The starting design is a 119-residue nanobody that sits against helices and adjoining loops of a carrier domain-containing protein from Cyanophyceae.

Target: MIVKKNQNIGQQIRQFILEEFPQANERSLGENETFLGSDIVDSLGIVKLMTFVETEFGITVEDEDLQPENFQSIASLSEFVKTKLAQK

Starting nanobody: QLQLQESGPGLVKPSETLSLTCTVSGGEGYHYRLLWGWIRQPPGKGLEWIGHIDVLRFAYYEPSLENRVTISVDTSKNQFSLKLSSVTAADTAVYYCARFDALTGVEHRGQGTLVTVSS

Predicted complex (target, then binder):
């Protein structure tokens, strides 16, 4: 699935997180706020997040990508997605 | 076919640390939906979840054990481990390592190893 041209990657990620994880709504999650290693995103949440990123942006999360730094905030996940899209 | 094998001392003294290793072989390898963890069965009781670790190495523990338990992964050896500190006789149990599917809840357990806490 390819990111559409007039979509902001960060805004799409933010929308998904706020819809999928109720505690993110309660915190008004900032762009650089870490949502991993807390009670916002649990083990199932990580699966949902990675599935969303792959399907929505048409990228593949590979084994070497599996580091918290890639997924821990809206900003880091946006940068990860941009990096993976540039490699296509 | 997936195989999970527990290893470690079967006898631990009170107040010491219980330490087990799970060696993983076979199966489909890693996927981000898979969780790796430990459960135990005390004598005459049901199975108790101890905790698990996800693909990003965040650990989740049973709240009553949280201050005494550590689960870690060594991907270079296809191993993950359990350390449970300050043990008492109440920690005597059969300990299983396991792989869980985060979406379906399906688990695959090893054969289990009895750990006895005794002087």
């Amino acid at each position: 699935m390819i990111v559409k041209k007039n979509q902001n990657i960060g805004q799409q990620i933010r929308q998904f997180i706020l819809e999928e994880f109720p505690q993110a709504n309660e915190r008004s999650l900032g762009e650089n706020e870490t949502f991993l290693g807390s009670d916002i995103v649990d083990s199932l949440g990580i699966v949902k997040l990675m599935t969303f990123v792959e399907t929505e942006f048409g990228i593949t999360v590979e084994d070497e990508d599996l580091q918290p730094e890639n997924f821990q905030s809206i900003a880091s996940l946006s940068e990860f997605v941009k990096t993976k899209l540039a490699q296509k | 076919q997936l195989q999970l094998q527990e290893s470690g001392p079967g006898l631990v003294k009170p107040s010491e640390t219980l330490s087990l290793t799970c060696t993983v072989s076979g199966g489909e390898g890693y996927h981000y939906r898979l969780l790796w963890g430990w459960i135990r069965q005390p004598p005459g009781k049901g199975l108790e979840w101890i905790g698990h670790i996800d693909v990003l190495r965040f650990a989740y523990y049973e709240p009553s054990l949280e201050n005494r338990v550590t689960i870690s992964v060594d991907t270079s050896k296809n191993q993950f481990s359990l350390k449970l500190s300050s043990v008492t006789a109440a920690d005597t149990a059969v300990y299983y390592c396991a792989r869980f599917d985060a979406l379906t809840g399906v688990e695959h357990r090893g054969q289990g190893t009895l750990v006895t806490v005794s002087s």

All structures and binding outcomes here are computed, not measured in the laboratory. Numbering runs sequentially along each chain rather than following an antibody scheme.

The nanobody's CDR2 loop lays Leu56 against a largely hydrophobic target patch that includes Ile46, Met50, Leu66 and Phe71, with binder Phe58 and Tyr60 alongside. CDR1 reaches the target helix bearing Val47 and Glu54, and CDR3 also touches Val47. Each variant is compared with its parent, the best design so far.

## D54N

Binder Asp54 rests against target Ile46. The variant carrying D54N is predicted to underperform the parent. Asn54 only grazes Ile46, and binder Leu56 loses target Ile46 and Gln67. This looser packing may outweigh the new hydrogen bonds from binder Tyr60 to the target backbone.

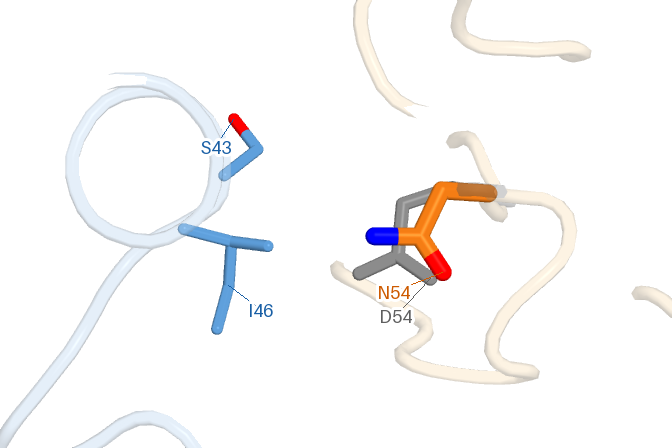
D54N beside target Ser43 and Ile46, with the old side chain gray, the new one orange and target residues blue. Throughout, dashed lines are the polar contacts of just the one model drawn; only those that persist from model to model count as bonds in the text.

## V55A

Binder Val55 leans on target Leu66. The computed effect of V55A on binding is an improvement, and the change is kept. Ala55 scarcely reaches Leu66, but binder Tyr32 gains target Val61. A smaller side chain may let CDR1 settle closer.

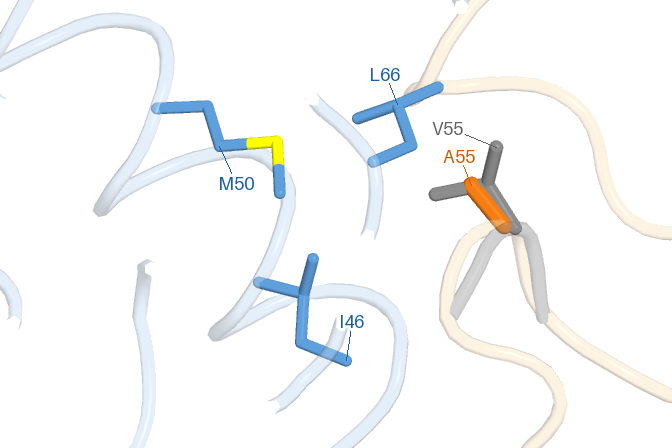
V55A near target Ile46, Met50 and Leu66.

## Y32W and D54N

Binder Tyr32 lies across target Val47, Met50, Val61 and Leu66 and hydrogen-bonds to Glu54, while binder Asp54 now only skims target Ser43 and Ile46. With Y32W and D54N in place, the modelled binding is worse than the parent's. Trp32 adds target Thr51 and Asn54 hydrogen-bonds to Ser43, but binder Leu56 again loses target Gln67. Since D54N was unfavorable alone, the tryptophan need not be responsible.

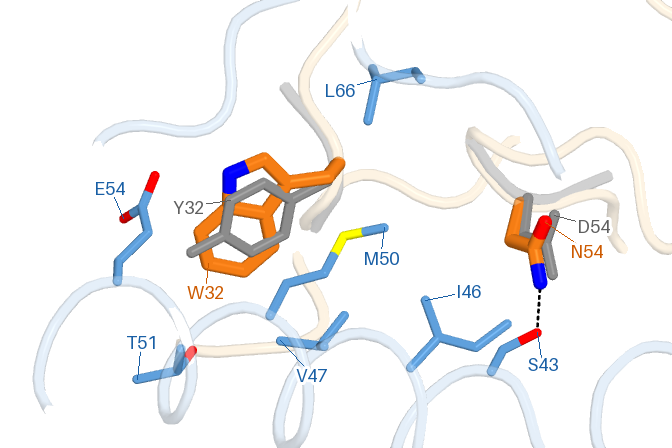
Y32W and D54N with target Ser43, Met50, Thr51 and Glu54.

## F58I and Y60N

Binder Phe58 covers target Leu36, Gly37 and Pro68, and binder Tyr60 meets target Asp42 and Ser43. For the F58I and Y60N variant, binding is expected to be far weaker. Ile58 retains only Leu36, while Asn60 trades packing for hydrogen bonds to Ser43. Those bonds apparently cannot replace the surface of two aromatic rings.

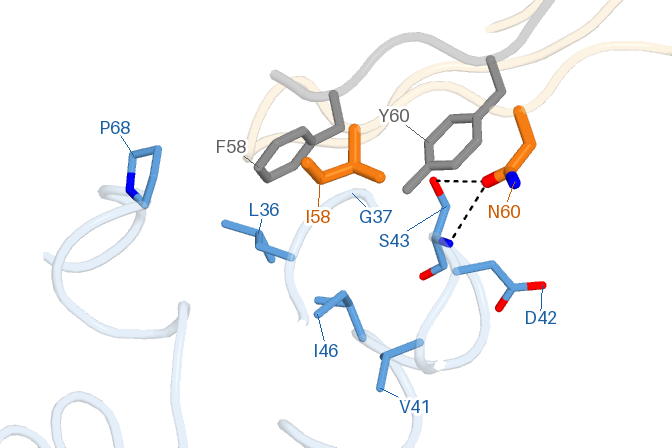
F58I and Y60N with target Leu36, Gly37, Asp42, Ser43 and Pro68.

## Y60E

Y60E replaces only the ring beside target Asp42 and Ser43. It is predicted to hurt binding. Glu60 hydrogen-bonds to Ser43, but binder His52 loses its own bond there. The new carboxylate also lies close to Asp42, making charge repulsion a likely cost.

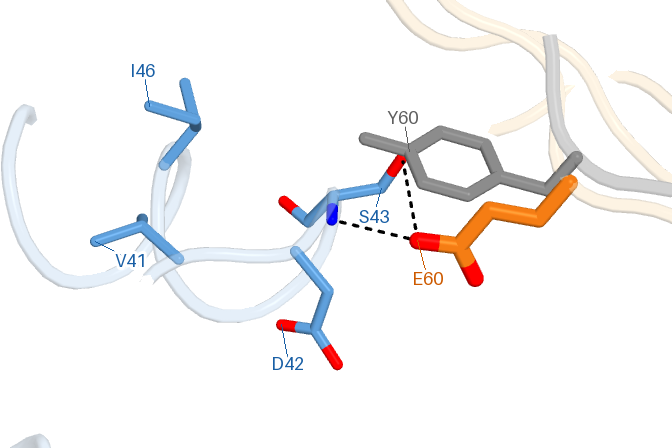
Y60E beside target Asp42 and Ser43.

## R33A and F58L

Binder Arg33 touches target Val47, and binder Phe58 spans target Leu36, Gly37 and Pro68. For R33A with F58L, the prediction is roughly unchanged binding, so the parent stays. Ala33 still reaches Val47, suggesting that the long arginine is dispensable. Leu58 keeps only Leu36, a loss tolerated in this pairing.

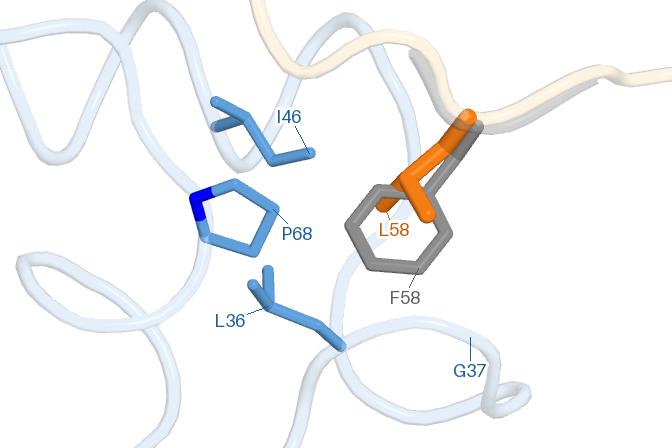
F58L with target Leu36, Gly37 and Pro68.

## R33I and A102W

Binder Arg33 contacts target Val47, while Ala102 in CDR3 just brushes target Ser43, Leu44 and Val47. The nanobody carrying R33I and A102W falls far short of the parent in predicted binding. Trp102 presses on Leu44 and Val47, but Ile33 hardly reaches Val47 and binder Leu103 loses it. The bulky indole may displace its neighbors, though neither change is tested alone.

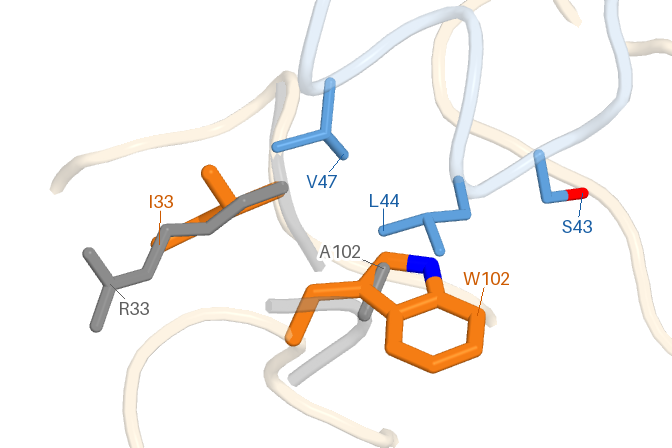
R33I and A102W around target Ser43, Leu44 and Val47.

## L56V

Binder Leu56 nestles among target Ile46, Met50, Leu66, Gln67 and Phe71. The modelled effect of L56V is a reduction in binding. Val56 picks up target Leu36 but gives up Met50, Leu66 and Gln67. Valine is hydrophobic too, but seems too short to span the patch.

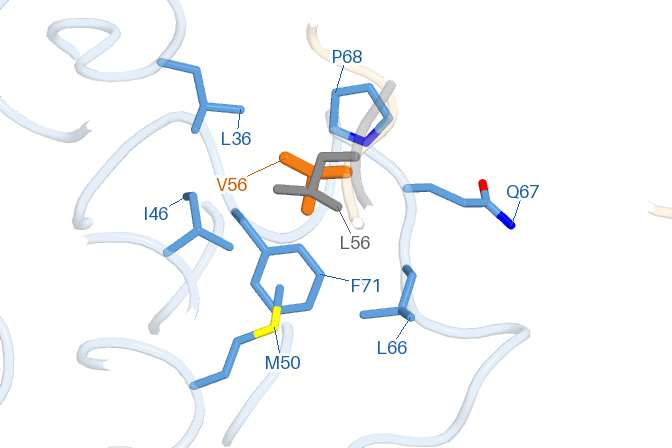
L56V among target Leu36, Ile46, Met50, Leu66 and Phe71.

## L56G and F58L

Binder Leu56 fills that patch, and binder Phe58 adjoins it at target Leu36, Gly37 and Pro68. With L56G and F58L in place, the target is predicted to be engaged far more weakly. No reliable binding arrangement emerges. Because F58L was tolerated alongside R33A, removing the Leu56 side chain is the likelier cause.

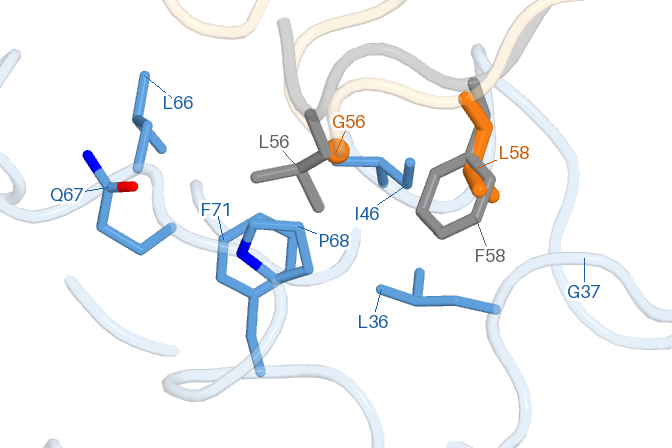
L56G and F58L with target Leu36, Ile46, Pro68 and Phe71.

## Y30L

Tyr30 in CDR1 lies against target Leu66. The Y30L variant is expected to bind about on par with the parent, which is retained. Leu30 leaves Leu66 and makes only glancing contact with target Asp63, so the tyrosine's packing probably contributes little.

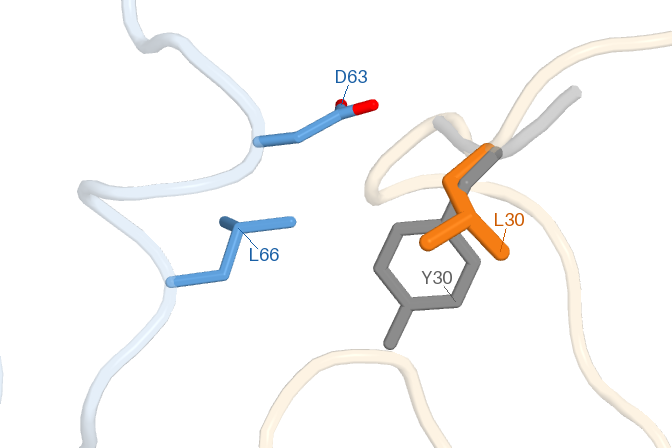
Y30L near target Asp63 and Leu66.

## L56W and Y60T

L56W enlarges the residue facing target Ile46, Met50 and Phe71, while Y60T shrinks the one at target Asp42 and Ser43. Together they hurt predicted binding severely. The complex is too uncertain for contacts to be read. Tryptophan may overfill the patch, but losing the tyrosine could also matter.

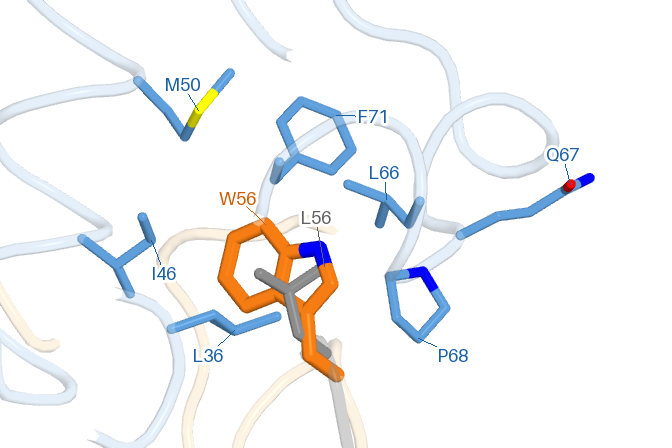
L56W among target Ile46, Met50, Leu66 and Phe71.

## R33A and D54N

Binder Arg33 sits on target Val47, and binder Asp54 lightly touches target Ser43 and Ile46. For R33A with D54N, the prediction is improved binding, and both join V55A in the parent. Ala33 keeps Val47, and Asn54 hydrogen-bonds to Ser43 and packs against it. Binder Leu56 gains target Leu36 and, unlike in earlier D54N variants, retains Gln67. Neither change was part of an improvement before, so the benefit seems to depend on context.

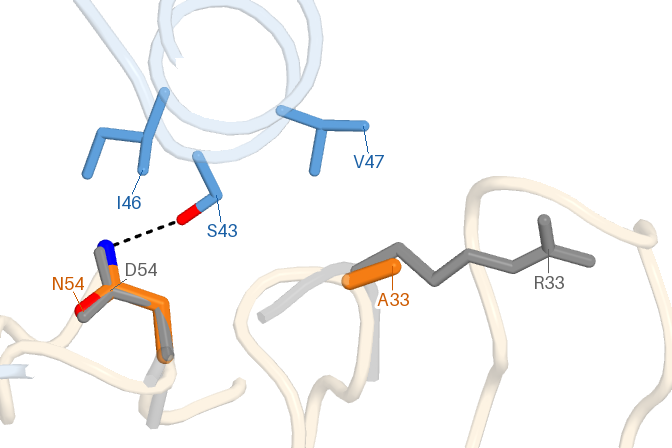
R33A and D54N with target Ser43, Ile46 and Val47.

## Y30K and Y32W

Binder Tyr30 touches target Leu66, while binder Tyr32 covers the surface around target Met50 and hydrogen-bonds to Glu54. The variant carrying Y30K and Y32W outperforms the parent in computed binding, and both changes carry forward. Lys30 forms a salt bridge with Glu54. Trp32 hydrogen-bonds to the same glutamate and adds target Thr51, and binder His31 gains a hydrogen bond to target Asp63. Charge pairing and a broader ring plausibly both help, but their shares cannot be separated.

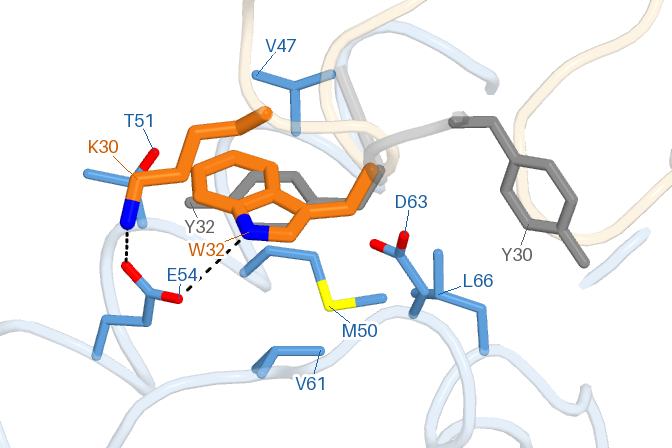
Y30K and Y32W with target Met50, Thr51, Glu54 and Asp63.

## F58R and Y60W

Binder Phe58 still covers target Leu36, Gly37 and Pro68, while binder Tyr60 now rests only on target Asp42. The predicted effect of F58R with Y60W is a large reduction in binding. Arg58 hydrogen-bonds to the target loop's backbone but leaves Pro68, and Trp60 spreads onto target Ser43 and Ile46. Binder His31 and Asn54 lose their hydrogen bonds. Stripping water from a charge, or fitting the larger ring, may cost more than the new contacts return.

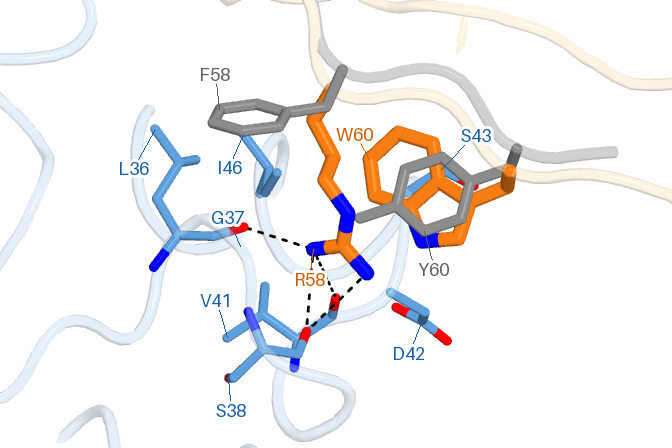
F58R and Y60W with target Leu36, Ser38, Val41, Asp42 and Ser43.

## L56E

Binder Leu56 now contacts target Leu36, Ile46, Met50, Leu66, Gln67 and Phe71. With L56E in place, modelled binding is far worse, and the nanobody finds no dependable placement. A carboxylate would probably shed water here with no positive partner to compensate.

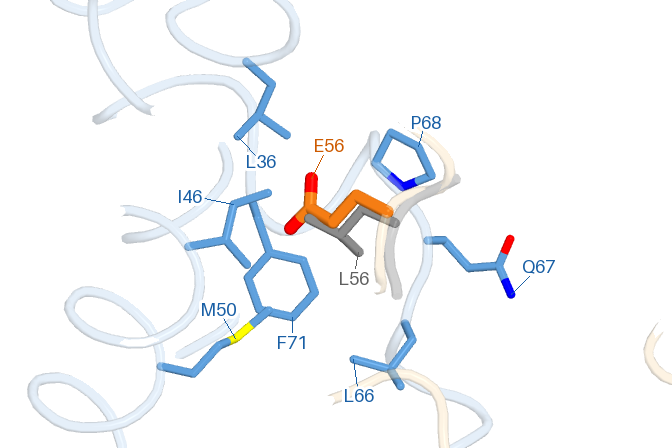
L56E laid onto the parent's pose, among target Ile46, Met50, Leu66 and Phe71.

## L56T and R57F

Binder Leu56 occupies the hydrophobic patch, whereas its neighbor Arg57 has no lasting target contact. For the L56T and R57F variant, binding is expected to be much weaker. Thr56 retains only target Phe71, Phe57 merely skims target Leu66, and binder Phe58 loses target Pro68. A small, polar residue at 56 is the likely problem, although R57F may contribute.

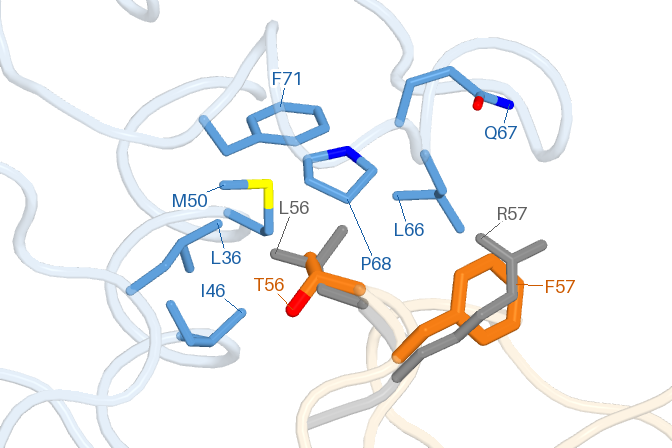
L56T and R57F with target Leu66, Pro68 and Phe71.

## What the target asks of a binder

The best design carries Y30K, Y32W, R33A, D54N and V55A. It is predicted to bind far better than the starting nanobody, with a confidently modelled interface.

Final nanobody: QLQLQESGPGLVKPSETLSLTCTVSGGEGKHWALLWGWIRQPPGKGLEWIGHINALRFAYYEPSLENRVTISVDTSKNQFSLKLSSVTAADTAVYYCARFDALTGVEHRGQGTLVTVSS

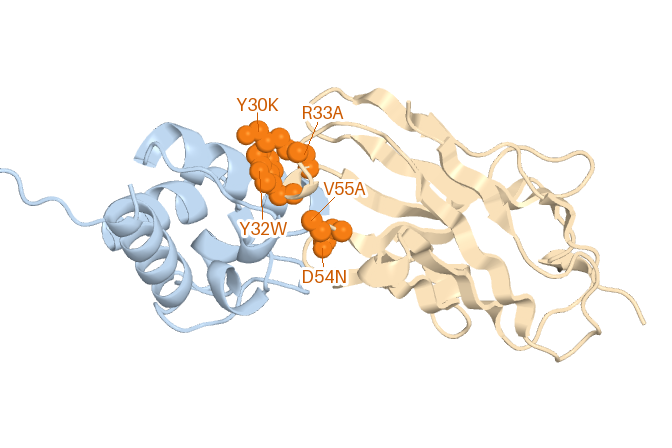
The final complex, with the target pale blue, the binder pale orange and side chains that differ from the start as orange spheres.

The predictions favor leucine at binder position 56, filling the target patch around Ile46, Met50, Leu66 and Phe71. Every variant with a shorter, bulkier, polar or charged residue there fares worse. Beside it, they favor binder Phe58 and Tyr60, although leucine at 58 is tolerated in one pairing. Alanine suits position 55, and Asn54, bonded to target Ser43, is favored only in company with binder Ala33.

In CDR1, the preferred combination is a broad aromatic residue at 32 over target Val47 and Met50, with a positive charge at 30 facing target Glu54. The predictions argue against an acid near target Asp42 and, less certainly, against bulk at binder position 102. They also disfavor exchanging aromatic packing at 58 and 60 for extra hydrogen bonds.